The starting design was a nanobody modeled against a DUF2695 domain-containing protein from Micrococcales.

Target: MDINPITEEAENIVFDAVLALVTPRVGECLACFVARQVDQFGCDSTHRFFLLYRDQRAPRASALLDRLSAMGAYCDCEMFLNAYELAERFWKPGAWLPGADGGEEWWDPEPPEKAPPCEGVRRGSTKPCTIWERIARG

Starting nanobody: QVQLVESGGGLVQPGRSLRLSCAASGYTIAHNGMAWYRQAPGKQRELVASIGIVFNTEYADSVKGRFTISRDNGKNTVYLQMNSLKPEDTAVYYCNVIDKDYWGQGTQVTVSS

This is the structural model for those sequences.
């Protein structure tokens, strides 16, 4: 098959962009990576992104899945339900906002619309970076 | 049985605010992106806002800066804060679980002087 050089270069650019999306960035922590992956590709009720991170950045972390399961994270998205949340300093603060009847209605604090930059972790770590905190167990 | 129940609609004057809620039962919405759509009489249903599993929000150009989508996975609920309402925002608003055919019955928002 004879593909002209412009078409081949365009195909290589697309391949490199896709590869960058599914690869942990330099210093990126497990939680930031998994958040980016589930927002891009969805959760399939498995822990595919936990394993993708482990295999590429922390191959010696053989107990990772057991630790996350003990925190209630049996799939990638459950990490953010049961194990970790963004530190409060990154949340939009609560506010009184105008209501329908001309009065005010309290609006609770909310997470930001976009992920804060990852603050980094040591090579081989599976711990979240400092933008994440453990969800309190009631 | 999966059920989405929208609430918070009503009749309001232009310039006022409303907050819509969509409470889910029979399905845990934390595993999906969520969306609000609206449909005015004689028009096709259009996307208003969407929110991702962890982050990532998107808005229709006509509502940017005025509407805010948010979610509370602990309450299994998604919200739409609608500020600076205009008559053009009059529609039935529906919530939807992205990548699923789960829809609510809708809540009417009417903006009229």

Each binding effect below is a prediction drawn from computed structures, with nothing measured. Numbering is sequential along each chain, not by antibody convention.

The nanobody's CDR2 loop lay across the target's helical Asp39, its backbone hydrogen-bonding to that residue. CDR1 met the helix bearing Cys77, Glu78 and Leu81, while the framework leaned on target Ala100, Trp107 and Glu110. Each trial altered the parent, the best design up to that point.

## Trial 1: A30I+F55G

Binder Ala30 in CDR1 rested on target Leu81. Phe55 in CDR2 touched Leu86, Lys114, Ala115, Pro116 and Trp132, and its backbone bonded to Asp39. A30I+F55G gave a far poorer predicted binder, with no reliable pose. Lost packing, a floppier loop or crowding at position 30 could each have contributed.

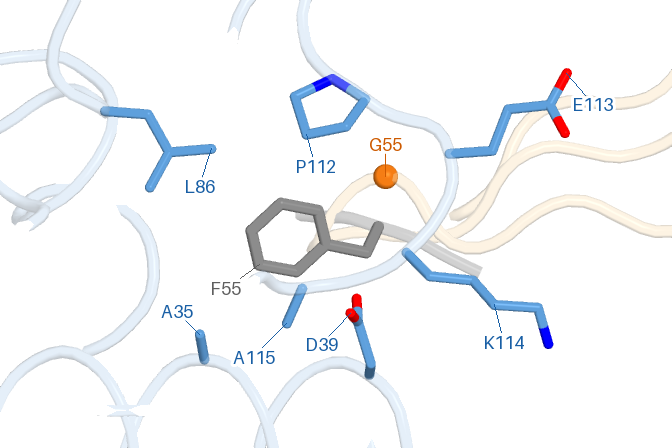
F55G laid onto the parent's pose near Asp39, Leu86 and Ala115, with the old side chain gray, the new orange and target residues blue. In every panel, a dashed line is a polar contact in that particular model; some don't hold up in repeat predictions, and the text doesn't count them.

## Trial 2: F55V

Valine replaced the same broadly packed ring. The variant was predicted to be about as able to bind. Val55 retained only target Asp39, Lys114 and Ala115. Binder Tyr59 lost its bond to Glu113, but new backbone bonds from Asn56 to Asp39 and Thr57 to Glu113 may have compensated.

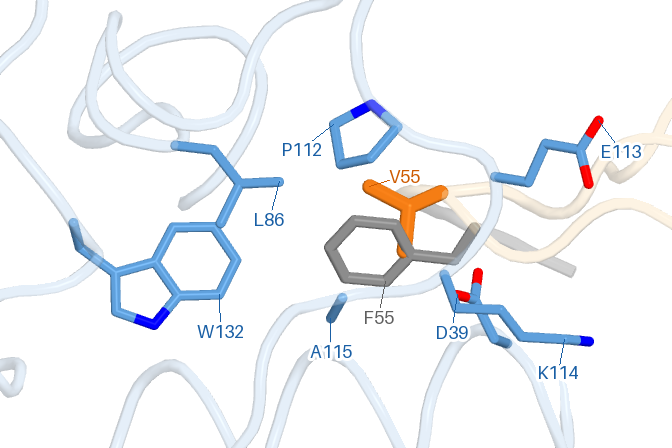
F55V among target Asp39, Leu86, Lys114 and Ala115.

## Trial 3: G52S+N56G

In CDR2, Gly52 grazed target Asp39 and Asn56 lay against it. G52S+N56G made the modeled binder neither tighter nor looser. Ser52 now packed on Asp39 while Gly56 only brushed it, so one contact perhaps offset the other.

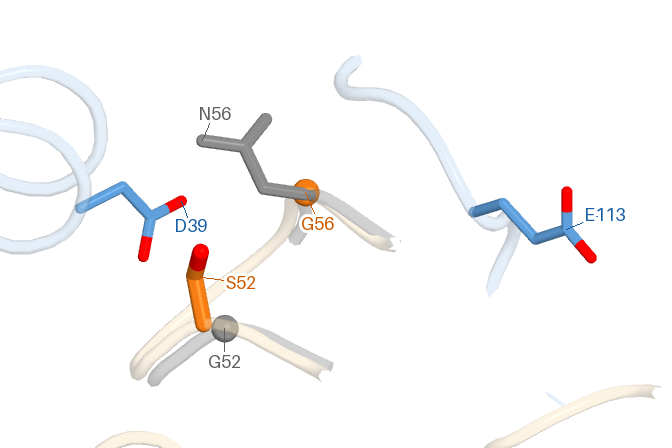
G52S+N56G beside target Asp39 and Glu113.

## Trial 4: H31Y+T57R

His31 in CDR1 touched target Cys77 and Glu78, and Thr57 in CDR2 touched Glu113. Predicted binding was enhanced by H31Y+T57R, and this variant became the parent. Tyr31 added packing on Leu81 and a hydrogen bond to Glu78, while Arg57 bonded to the Pro112 backbone. Longer hydrogen-bond donors plausibly suited these acidic surroundings, although neither swap was tested alone.

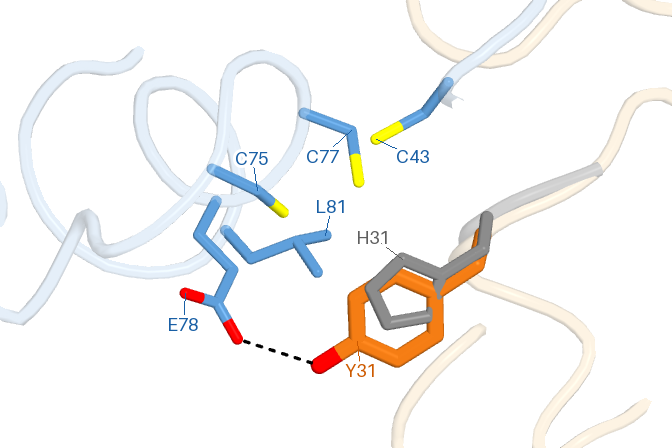
H31Y beside target Cys77, Glu78 and Leu81.

## Trial 5: G52S

Serine again replaced the glycine skimming target Asp39, this time as the only swap. The computed verdict was a worse binder. Ser52 hydrogen-bonded to Asp39, as did the side chain of binder Asn56, but Ile53 and Val54 lost their backbone bonds to it. With Asn56 present, the hydroxyl apparently competed with the loop's existing grip.

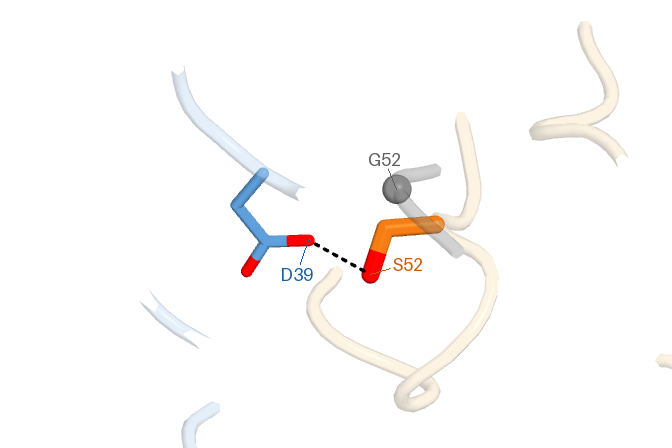
G52S beside target Asp39.

## Trial 6: F55N+R57F

Binder Phe55 lay among target Ala35, Leu86, Ala115, Pro116 and Trp132, while Arg57 met Pro112 and Glu113. F55N+R57F yielded a much poorer predicted binder that found no dependable pose. A polar amide in a nonpolar patch and the loss of a cation beside glutamate were both plausible causes.

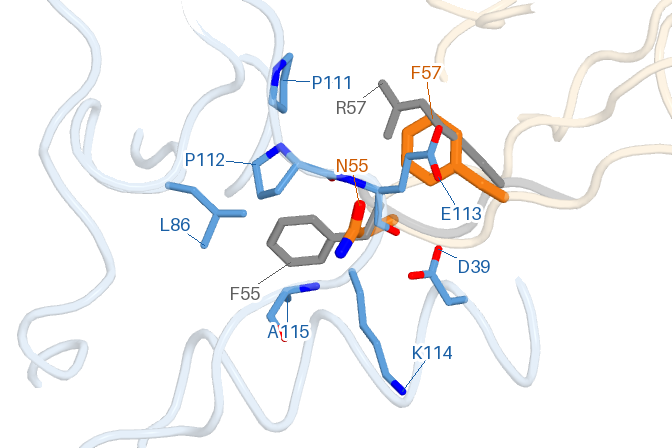
F55N+R57F near target Leu86, Pro112, Glu113 and Ala115.

## Trial 7: F55N+Y59H

The same swap of the packed Phe55 was paired with one at CDR2's Tyr59, which bonded to target Glu113. The variant was expected to be far less able to bind, and no pose was convincing. Asn55, shared with the previous trial, was the natural suspect but was never isolated.

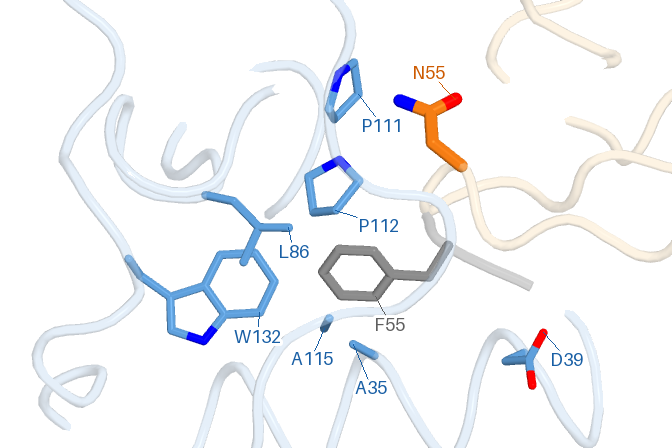
F55N among target Ala35, Leu86, Ala115 and Trp132.

## Trial 8: G52A

Alanine added a methyl group where binder Gly52 scarcely reached target Asp39. G52A made the modeled binder tighter and was carried into the parent. Ala52 and Val54 both packed on Asp39, and Arg57 formed salt bridges with Glu110 and Glu113. The methyl probably filled a small gap and steadied the loop without competing for hydrogen bonds.

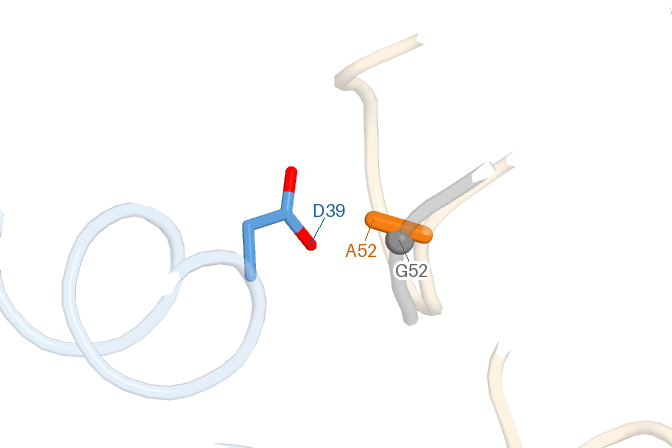
G52A beside target Asp39.

## Trial 9: Y31P

Binder Tyr31 covered target Cys77, Glu78 and Leu81, hydrogen-bonding to the glutamate. Predicted binding was sharply diminished by Y31P. Proline only grazed Cys77 and Leu81, and a new salt bridge from framework Lys75 to target Asp108 did not compensate. The short, rigid ring presumably could not reach Glu78 and may have distorted CDR1.

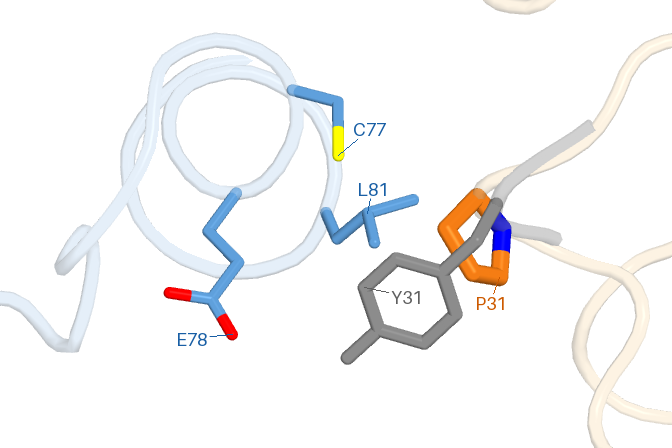
Y31P beside target Cys77, Glu78 and Leu81.

## Trial 10: A52D+N56Y

Binder Ala52 and Asn56 both pressed on target Asp39, the latter also bonding through its backbone. The prediction for A52D+N56Y was a far worse binder, lacking a credible pose. Repulsion between aspartates seemed likely, though tyrosine's bulk could also have interfered.

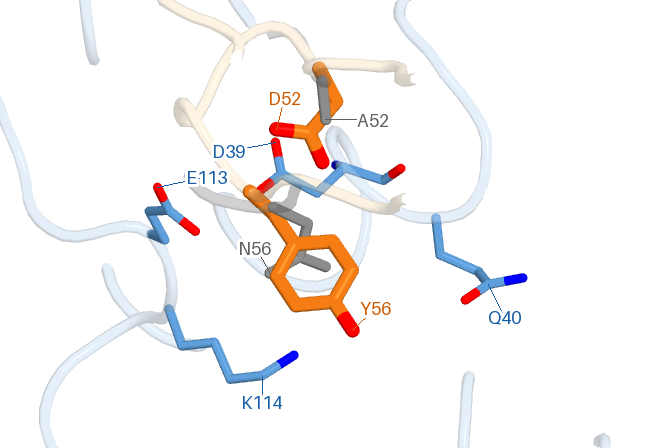
A52D+N56Y laid onto the parent's pose near target Asp39, Gln40 and Glu113.

## Trial 11: Y31N+A52V

These swaps replaced the binder's tyrosine on target Cys77, Glu78 and Leu81 and its alanine on Asp39. Y31N+A52V was predicted to be a much poorer binder, with no settled pose. Asparagine may have been too short, or branched valine too wide.

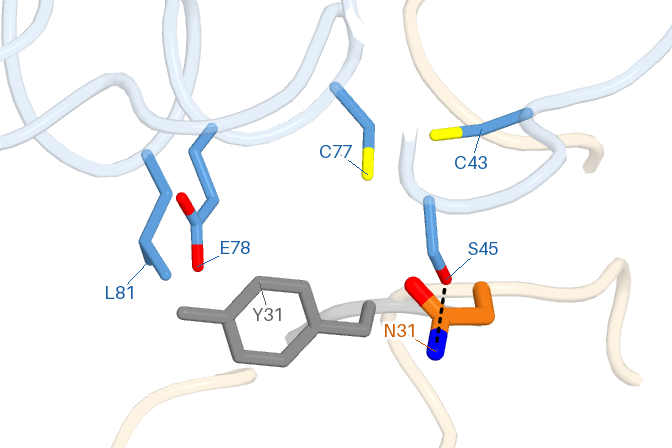
Y31N near target Cys77, Glu78 and Leu81.

## Trial 12: I53L

Ile53 in CDR2 sat against target Val38 and Gly42. The leucine variant was computed to be about as able to bind, and the parent stood. Leu53 kept both contacts, reached Cys77 and bonded through its backbone to Asp39. Either aliphatic shape evidently suited this surface.

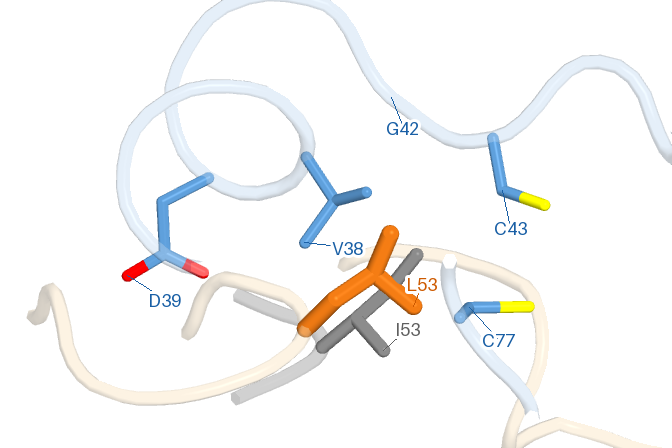
I53L among target Val38, Asp39, Gly42 and Cys77.

## Trial 13: N32D+K100Y

Neither Asn32 in CDR1 nor Lys100 in CDR3 touched the target consistently. N32D+K100Y made the modeled binder looser. The replacements made no lasting contact either, so contacts did not explain the loss. A more negative binder may have suited the acidic site less well.

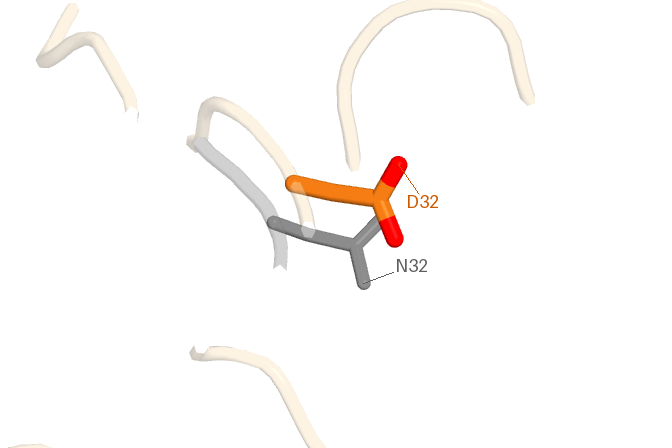
N32D, with no target residue close enough to draw.

## Trial 14: Y31N+A52N

Asparagine replaced both binder Tyr31, bonded to target Glu78, and Ala52, resting on Asp39. Expected binding was greatly diminished, and no trustworthy pose emerged. As in trial 11, lost reach at position 31 could not be separated from added bulk at 52.

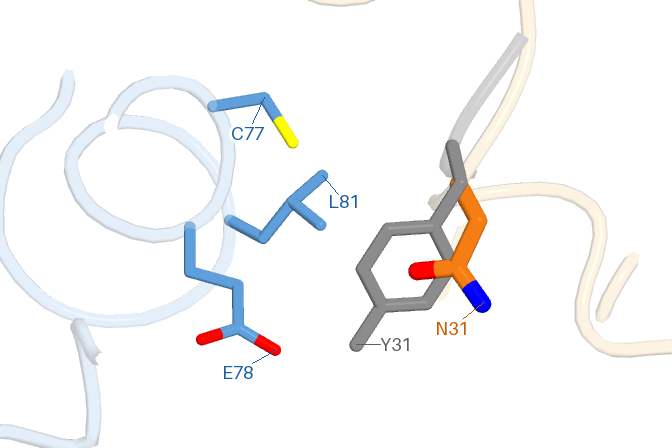
Y31N beside target Cys77, Glu78 and Leu81.

## Trial 15: A52R+V54F

Binder Ala52 touched target Asp39, while Val54 touched Ala35 and Phe80 and bonded through its backbone to Asp39. The pair was judged a far worse binder in the models. Arg52 bonded to the Asp39 backbone and Phe54 added Val38, but binder Tyr31 stopped packing on Glu78, and Phe55 left Ala35 and Pro112. The extra bulk probably displaced neighboring residues.

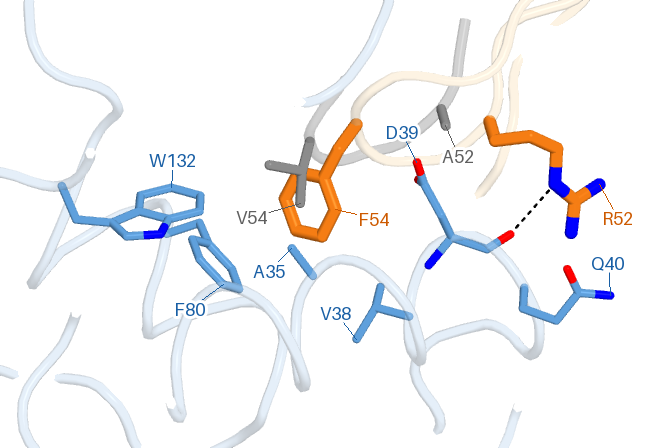
A52R+V54F among target Ala35, Val38, Asp39 and Phe80.

## Trial 16: N56R

Binder Asn56 lay on target Asp39 and bonded to it through the backbone. N56R was predicted to be on par with the parent. Arg56 kept both interactions and added a hydrogen bond to Gln40. With glycine also accepted in trial 3, the side chain here seemed to matter little.

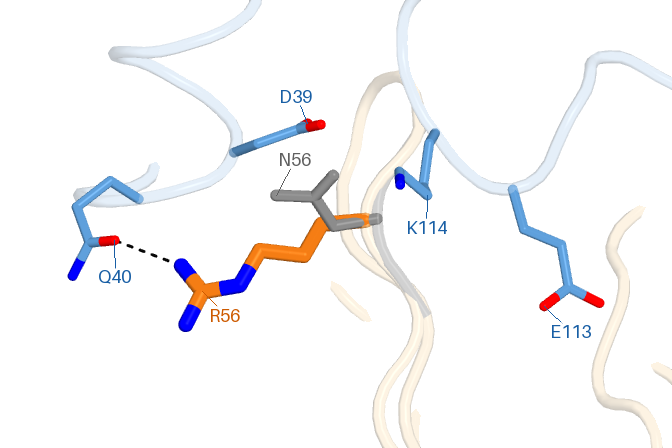
N56R near target Asp39, Gln40 and Glu113.

## Trial 17: Y31K+M34V

In CDR1, Tyr31 spanned target Cys77, Glu78 and Leu81, whereas Met34 made no regular contact. The variant was expected to bind about as well as the parent. Val34 also stayed clear of the target. Lys31 gave up Leu81 but formed a salt bridge with Glu78, perhaps an even exchange.

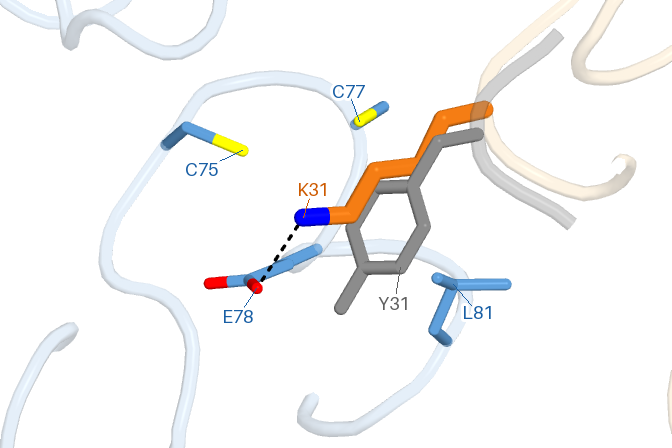
Y31K beside target Cys77, Glu78 and Leu81.

## Trial 18: Y31R+A52K

Basic residues replaced binder Tyr31, on target Cys77, Glu78 and Leu81, and Ala52, on Asp39. Y31R+A52K made the modeled binder much looser. Arg31 formed a salt bridge with Glu78 and Lys52 packed on Asp39, but Phe55 lost Pro112 and Lys114. Since position 31 had accepted lysine, crowding at 52 was the likelier, though unproven, cause.

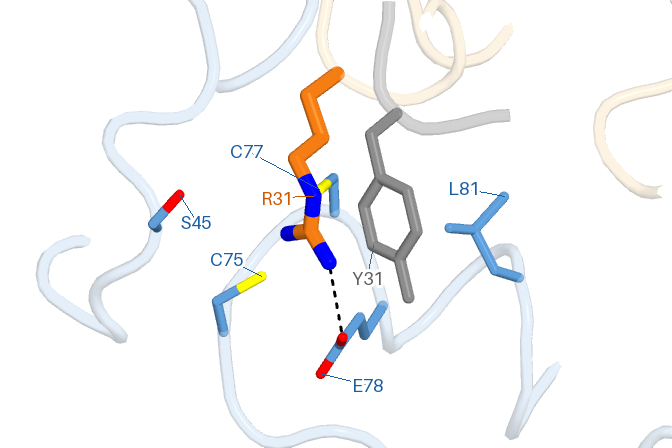
Y31R near target Cys77, Glu78 and Leu81.

## The resulting design

The best design overall came from trial 8 and carried H31Y+G52A+T57R. It was predicted to bind far better than the start, with moderate confidence in the modeled interface.

Final nanobody: QVQLVESGGGLVQPGRSLRLSCAASGYTIAYNGMAWYRQAPGKQRELVASIAIVFNREYADSVKGRFTISRDNGKNTVYLQMNSLKPEDTAVYYCNVIDKDYWGQGTQVTVSS

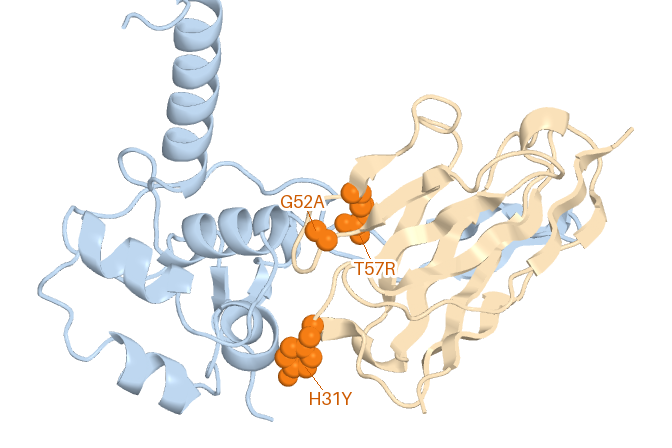
The final complex, with the target pale blue, the binder pale orange and side chains that differ from the start as orange spheres.

The predictions favored a CDR2 fitted closely around target Asp39, held by backbone bonds from binder positions 54 to 56. Alanine served best at 52, nonpolar side chains suited 53 to 55, and 56 was permissive. Arg57 and Tyr59 complemented the target's acidic loop around Glu113. Position 31 favored a long side chain able to bond to Glu78, such as tyrosine or lysine. Framework contacts around target Trp107 completed the interface, though no swap tested them.

The models argued against proline at 31, serine at 52 while Asn56 was present, and the N32D+K100Y pair. They also disfavored every variant with a residue larger than serine at 52, asparagine at 31, or glycine or asparagine at 55, although those swaps were only tried in pairs.